A nanobody against a DUF3757 domain-containing protein

Our target is a DUF3757 domain-containing protein, possibly just one domain of it. The site is a patch of beta strands and adjoining loops.

Here is the target: MIKKIVCMCLLAAAGIAQAKADQGCPYPSSIRYVQGYFQATDGQVHWRSSEVGHRDFIDVFIGALFTPGKGQERVDGYLERCIYRTGGGQVVALRYGGSREVDSMSLTGTLHWRLASDAFGQPAYICQDSQPDNCSFTVRHSKP

And here is our starting nanobody: EVQLVESGGGLVQAGGSLRLSCVASGISISGKYLAWYRQPPGNERDWVATIGPKGSTYADSVKGRFTVSRDNAKNTLYLQMNSLEPEDTATYYCWDVIKEIWGQGTLVTVSS

In silico complex, binder last:
Amino acid sequence: MIKKIVCMCLLAAAGIAQAKADQGCPYPSSIRYVQGYFQATDGQVHWRSSEVGHRDFIDVFIGALFTPGKGQERVDGYLERCIYRTGGGQVVALRYGGSREVDSMSLTGTLHWRLASDAFGQPAYICQDSQPDNCSFTVRHSKP
Amino acid sequence: EVQLVESGGGLVQAGGSLRLSCVASGISISGKYLAWYRQPPGNERDWVATIGPKGSTYADSVKGRFTVSRDNAKNTLYLQMNSLEPEDTATYYCWDVIKEIWGQGTLVTVSS
Repeated sequence: MIKKIVCMCLLAAAGIAQAKADQGCPYPSSIRYVQGYFQATDGQVHWRSSEVGHRDFIDVFIGALFTPGKGQERVDGYLERCIYRTGGGQVVALRYGGSREVDSMSLTGTLHWRLASDAFGQPAYICQDSQPDNCSFTVRHSKP
Repeated sequence: EVQLVESGGGLVQAGGSLRLSCVASGISISGKYLAWYRQPPGNERDWVATIGPKGSTYADSVKGRFTVSRDNAKNTLYLQMNSLEPEDTATYYCWDVIKEIWGQGTLVTVSS
């Protein structure tokens, strides 16, 4: 009785605070294979892979890639993808989406994001960590 | 600039062995996720193996025959292929998992 009320209050507060400030890549346990796609939903945020023709599950978080803003800035860039290994051993990427258009994204915390290069030799930030919420960022949405 | 360059492909008879190499430049491969893919003639690109910090995974079709490894001192990824079959004929690519960088590929032809 009292335990349920306390747990609900704590979870609600933590969830609300996390959704409004920083967010990370979805945890493997929150990702489901649905109708050919790996997907995770967190409020109005939808993470989705490209089509995958074989049913599987997400086993391990590998890391994330972020395209920086002007001048290699950690602000006003874009999170390109969150990267996972499936139970079968394949690699899949999930991308941020949802009903609200995104203006830009900005990295939070400096400890886990390292400046590197992308496939085209352009600046990128890479996070390789076993904990998806260590690869954290914020989102600025366009006005409705 | 990150580059991945595969080598070691060639013609080999069924039942034979071959070791492919992928030399990386512009990054250290130590502790990174890297993969091998292959593209059989006229077909889609298929996953072969992935190596991460704590181990490797393999497609069912190559388990027990192929082994992926890395040599950090040479900054090189390897694919040891044993008991080769004609169905293993393909262009083999190494791939940086996070950056999504492909090498140019090396052709393996397995004759019966």

Every structure and outcome we discuss is computed rather than measured, and may not reflect real binding. Numbering runs sequentially along each chain.

At the start, the binder's CDR3 sets Ile98 among target Ile62, Leu65, Ile83, Ile126 and Gln128, while binder Glu100 forms a salt bridge with target Arg81. CDR1 meets target Ile62 and Gln128, and CDR2 and framework Trp47 cover the target's Gly89 region. Each mutant is built on the best binder so far, which we call the parent.

Judged against the parent, Tyr58→Trp confers diminished predicted binding. This CDR2 tyrosine only grazes target Gly88, and the tryptophan mutant cannot be placed reliably, so the contacts do not explain the loss.

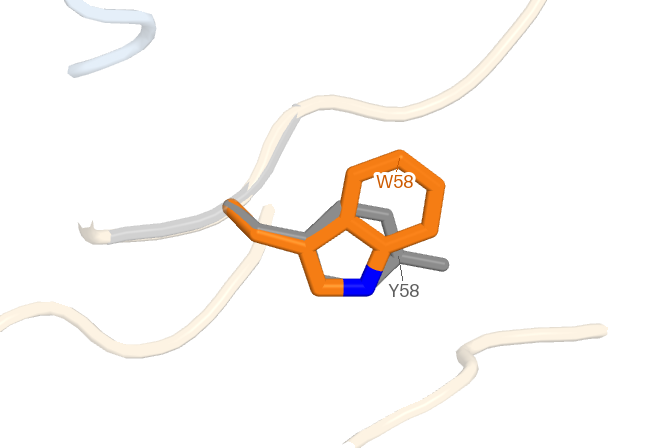
Tyr58→Trp is overlaid on the parent's pose, old side chain gray and new orange, with no target residue, otherwise blue, near enough to draw. These views use one predicted model apiece and draw its polar contacts as dashes; the discussion ignores those that don't recur across predictions.

For the binder carrying Lys32→Arg + Tyr33→His + Ile101→Leu, modelled association is disfavored relative to the parent. In the parent, Lys32 brushes target Gln128, Tyr33 rests on target Ile62 and Gln128, and Ile101 meets target Ala119. The smaller, more polar histidine may cover Ile62 less well, but the mutant's pose is uncertain and the substitutions cannot be separated.

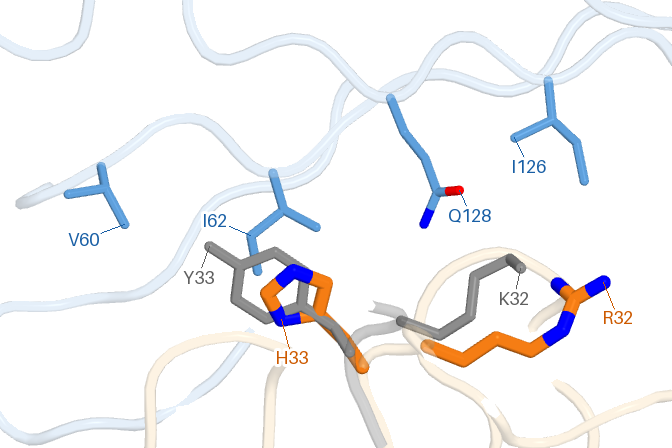
Tyr33→His and Lys32→Arg appear with target Val60, Ile62, Ile126 and Gln128.

With Tyr33→Ser + Thr57→Tyr + Ile101→Trp, predicted binding comes out weaker. Serine removes the ring lying on target Ile62, and tryptophan adds bulk beside target Ala119. Tyrosine replaces a CDR2 threonine that touches target Arg85 and hydrogen-bonds to the Gly89 backbone. No dependable pose emerges, and any of these could be responsible.

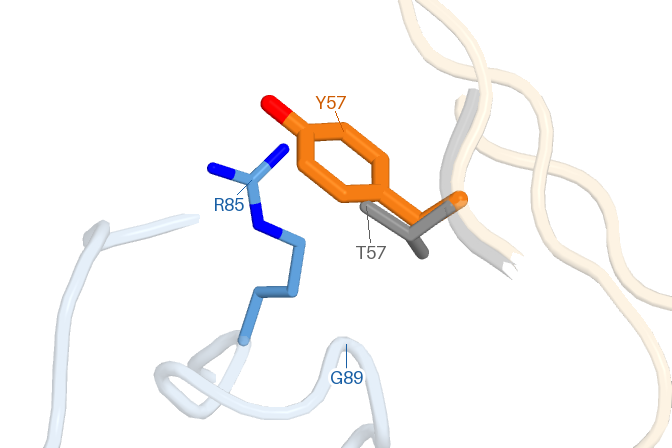
Thr57→Tyr is overlaid on the parent's pose beside target Arg85 and Gly89.

Given Thr50→Tyr, computed binding drops. This CDR2 threonine also hydrogen-bonds to the backbone of target Gly89. Tyrosine holds its hydroxyl much farther out and probably cannot keep that bond, though the mutant's placement is unresolved.

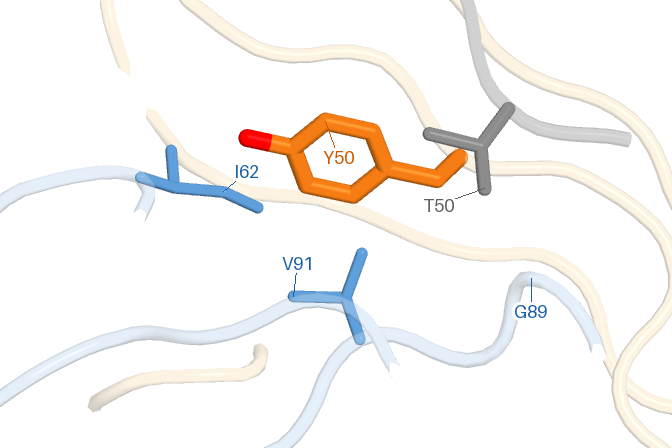
Thr50→Tyr appears with target Ile62, Gly89 and Val91.

For Pro53→Val + Tyr58→Leu + Val97→Leu, the predicted verdict is detrimental. Binder Pro53 and Tyr58 only skim target Gln128 and Gly88, respectively, whereas Val97 in CDR3 sits against target Ile62 and Val91. Leucine might crowd that spot, but we have no trustworthy pose and cannot single it out.

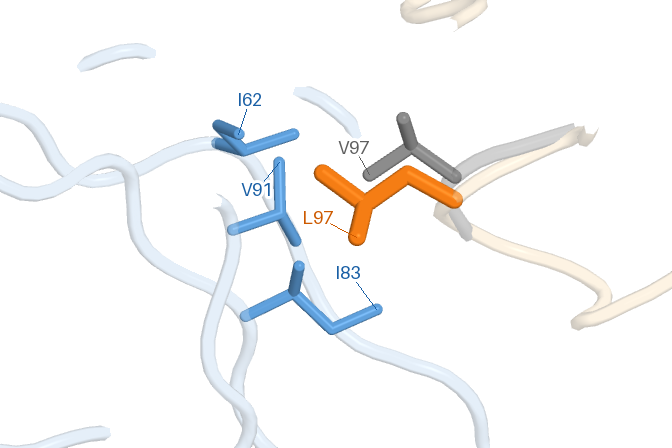
Val97→Leu is overlaid on the parent's pose near target Ile62, Ile83 and Val91.

With Gly31→Asp + Tyr33→Val + Ile98→Phe, expected binding deteriorates. The parent's Gly31 hydrogen-bonds through its backbone to target Gln128, which binder Tyr33 and Ile98 also touch. This mutant adds a charge, removes one ring and introduces another around that glutamine. It has no reliable pose, and the cause stays open.

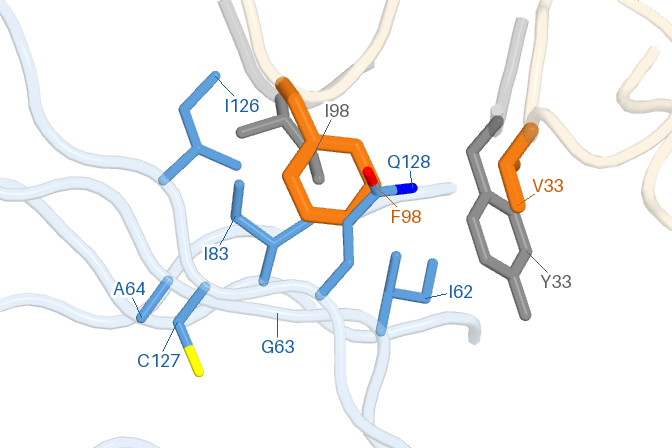
Ile98→Phe and Tyr33→Val appear with target residues including Ile62, Ile83, Ile126 and Gln128.

Against the parent, Tyr33→Phe + Ile98→Val + Lys99→Ser confers reduced modelled binding. The binder loses a hydroxyl at 33, a carbon at 98, and a lysine that lies along target Ile126 and hydrogen-bonds to the Ser117 backbone. Trimming may leave the site underfilled, although the new contacts are uncertain.

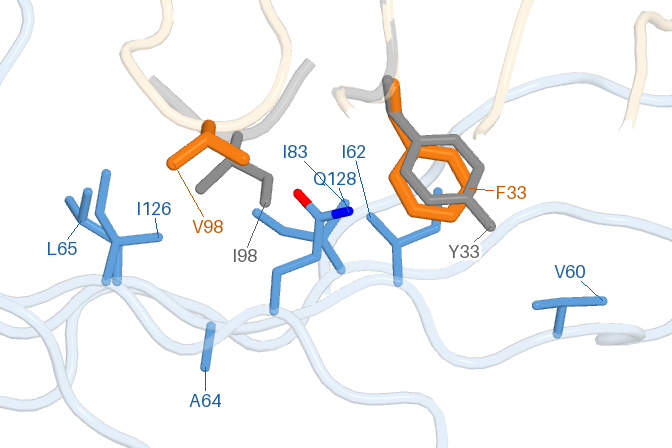
Ile98→Val and Tyr33→Phe are overlaid on the parent's pose near target Ile62, Leu65, Ile83, Ile126 and Gln128.

For the Val97→Ile mutant, association is predicted to be disfavored. Just one carbon is added against target Ile62 and Val91, yet the binder can no longer be positioned with confidence. That suggests there is little spare room here.

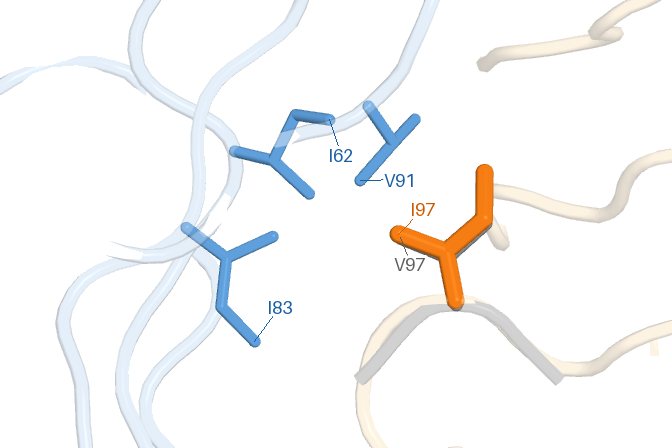
Val97→Ile appears with target Ile62, Ile83 and Val91.

With Ile98→Thr, computed binding comes out weaker than the parent's. Isoleucine lies among the target's Ile62, Leu65, Ile83 and Ile126, and a short, polar threonine presumably suits those oily neighbours poorly. No clear pose results, and the starting design is still our parent.

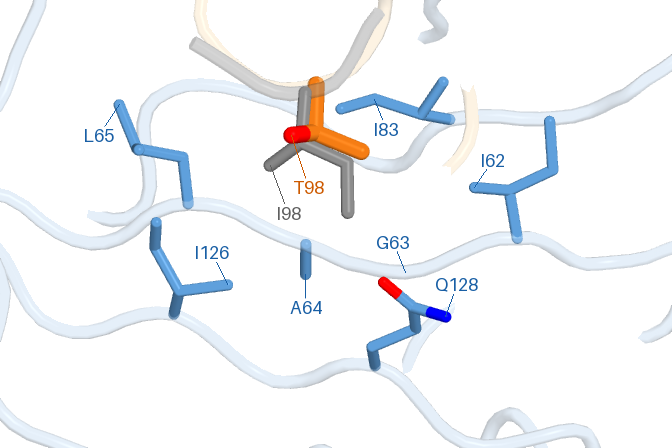
Ile98→Thr is overlaid on the parent's pose near target Ile62, Leu65, Ile83 and Ile126.

Given Ile98→Phe + Lys99→Leu + Ile101→Val, predicted binding rises sharply. Phe98 keeps the contacts with target Ile62, Ile83, Ile126 and Gln128, and its backbone still hydrogen-bonds to target Arg81. It leaves target Leu65 and reaches Gly63 and Ala64, small residues that plausibly leave room for a flat ring. Leu99 trades the lysine's contacts for target Asp118, and Val101 stays on target Ala119.

Elsewhere, binder Val2 gains a backbone hydrogen bond with target Ala119, and binder Glu100 a salt bridge with target Arg95. Binder Trp95 loses target Val91, and binder Val97 loses target Ile62. It is tempting to credit the ring, but phenylalanine also appeared in a losing combination, so the gain belongs to the set. This mutant becomes the parent.

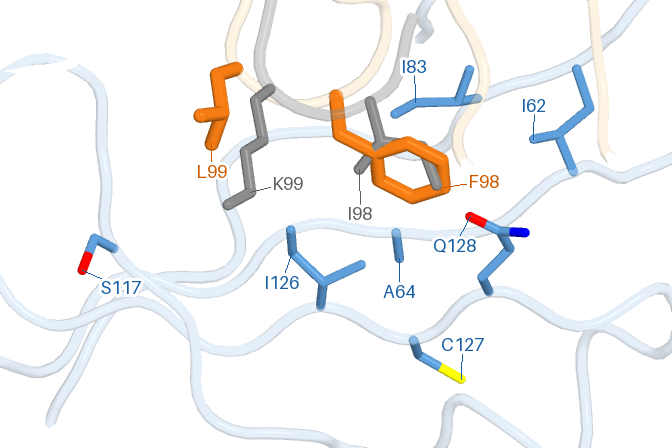
Ile98→Phe and Lys99→Leu appear with target residues including Ile62, Ala64, Ile83, Ser117 and Ile126.

For Gly31→Leu + Pro53→Ser + Leu99→Glu, the computed verdict is strongly detrimental. Glutamate puts a negative charge where leucine touches target Asp118, so repulsion is plausible. The other substitutions alter binder residues facing target Gln128, and without a credible pose we cannot divide the blame.

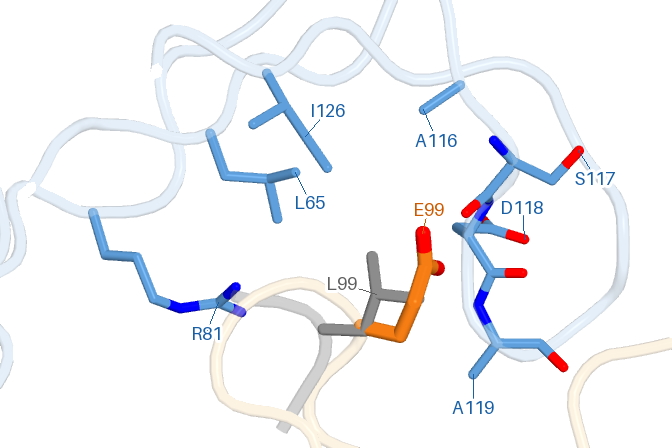
Leu99→Glu is overlaid on the parent's pose near target Arg81, Ser117, Asp118 and Ile126.

With Leu99→Ala, modelled binding deteriorates greatly. Leucine rests against target Asp118, whereas alanine only just reaches target Ala119. Since nothing else is substituted, we can infer that side-chain reach matters here.

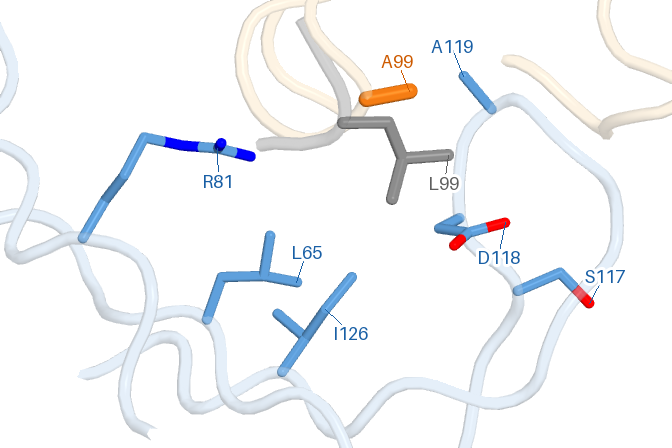
Leu99→Ala appears with target residues including Ser117, Asp118, Ala119 and Ile126.

Judged against the parent, Val97→Phe confers greatly diminished predicted binding. The ring keeps valine's contact with target Val91 and adds target Ile83, so contacts alone do not explain the loss. Crowding would fit, since the leucine and isoleucine mutants at this position also lose ground.

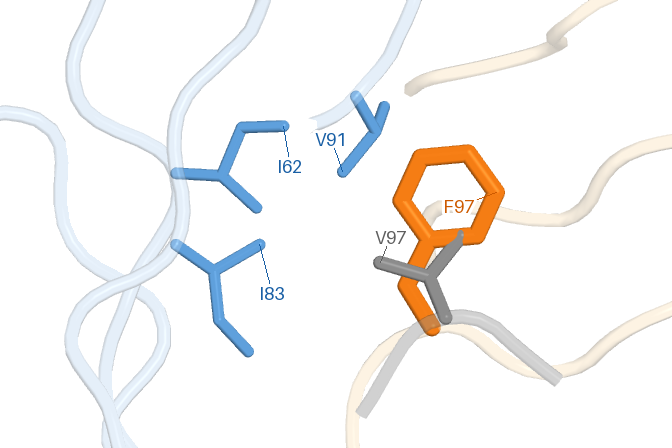
Val97→Phe appears with target Ile62, Ile83 and Val91.

For the binder carrying Tyr33→Trp, computed association is favored over the parent. Tryptophan keeps target Ile62 and Gln128 and extends to Arg85. Its broad ring probably bridges them better, and aromatic faces generally sit well against arginine.

Some starting contacts also return: binder Thr50 bonds to the target's Gly89 backbone, binder Thr57 meets target Arg85, and binder Trp95 meets target Val91. In exchange, binder Val2 loses its bond to target Ala119, and binder Leu99 leaves target Asp118. We carry this mutant forward as the parent.

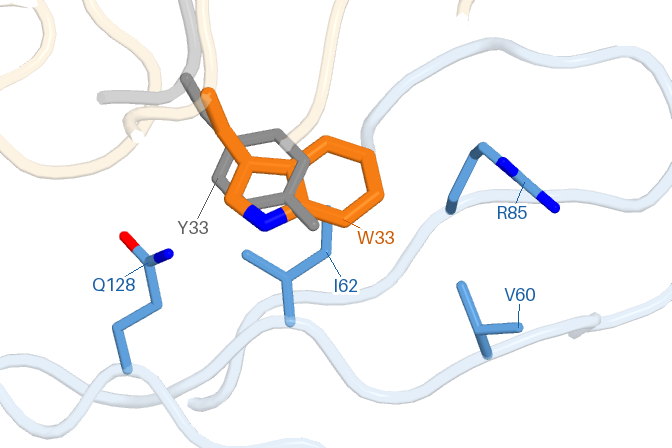
Tyr33→Trp appears with target Val60, Ile62, Arg85 and Gln128.

With Trp33→Ile, predicted binding comes out far weaker. Isoleucine misses target Arg85 and only grazes Ile62 and Gln128. Binder Gly31 and Thr50 lose their hydrogen bonds, and Thr57 comes away from target Arg85. Binder Val2 and Leu99 return to target Ala119 and Asp118, but that does not compensate. The large ring seems to help seat both CDR1 and CDR2.

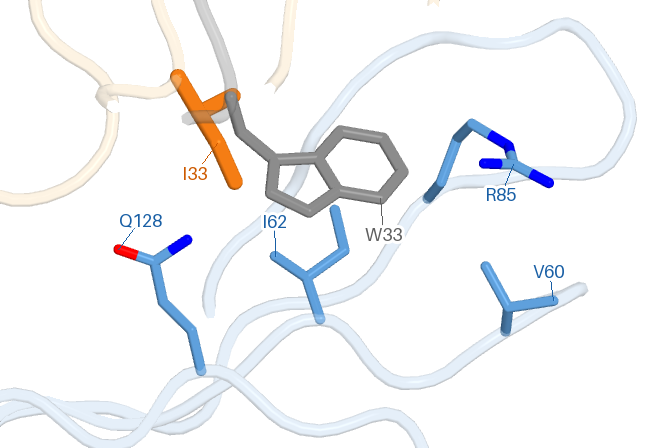
Trp33→Ile appears with target Val60, Ile62, Arg85 and Gln128.

Given Phe98→Thr, expected binding drops steeply. The backbone bond to target Arg81 survives, but threonine touches only target Leu65, abandoning the whole surface the ring covers. The binder shifts, bringing its Ile27 and Ser28 to the target's Ala119 region, while Gly31 and Trp33 lose target Gln128 and Trp33 also loses Arg85. Both threonine mutants point to position 98 as a hydrophobic anchor.

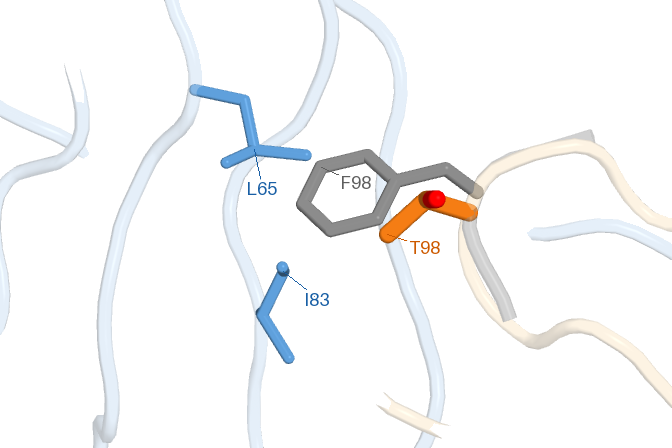
Phe98→Thr appears with target Leu65 and Ile83, the parent overlaid on the mutant's pose.

Our best design therefore carries Tyr33→Trp + Ile98→Phe + Lys99→Leu + Ile101→Val, and is predicted to bind far better than the start, in a confidently modelled pose.

Here is its sequence: EVQLVESGGGLVQAGGSLRLSCVASGISISGKWLAWYRQPPGNERDWVATIGPKGSTYADSVKGRFTVSRDNAKNTLYLQMNSLEPEDTATYYCWDVFLEVWGQGTLVTVSS

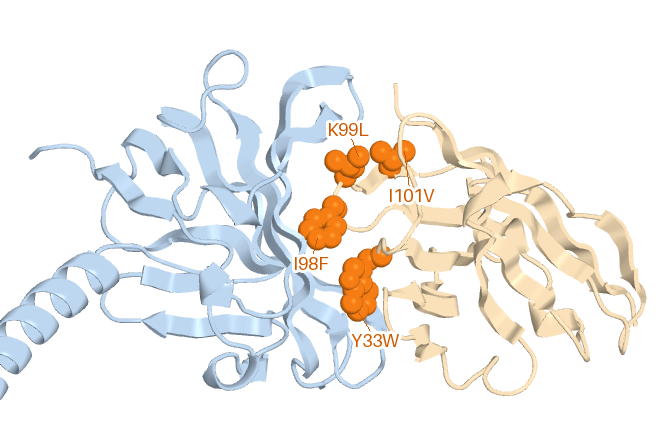
The final complex shows the target in pale blue, the binder in pale orange and the substituted side chains as orange spheres.

So what does this target want? The predictions favor a large hydrophobic side chain at binder position 98, here phenylalanine among target Ile62, Ile83 and Ile126, and tryptophan at 33, spanning target Ile62, Arg85 and Gln128. They favor a compact valine at 97 and some reach at 99, where leucine ends up against target Ile126. The best design also keeps binder Gly31 bonded to target Gln128, Thr50 and Thr57 bonded to target Gly89, and Glu100 paired with target Arg81, though of these only Thr50 is tested alone.

The predictions disfavor a small polar residue at 98, losing the ring at 33, shortening 99 to alanine, and extra bulk at 50, 58 or 97.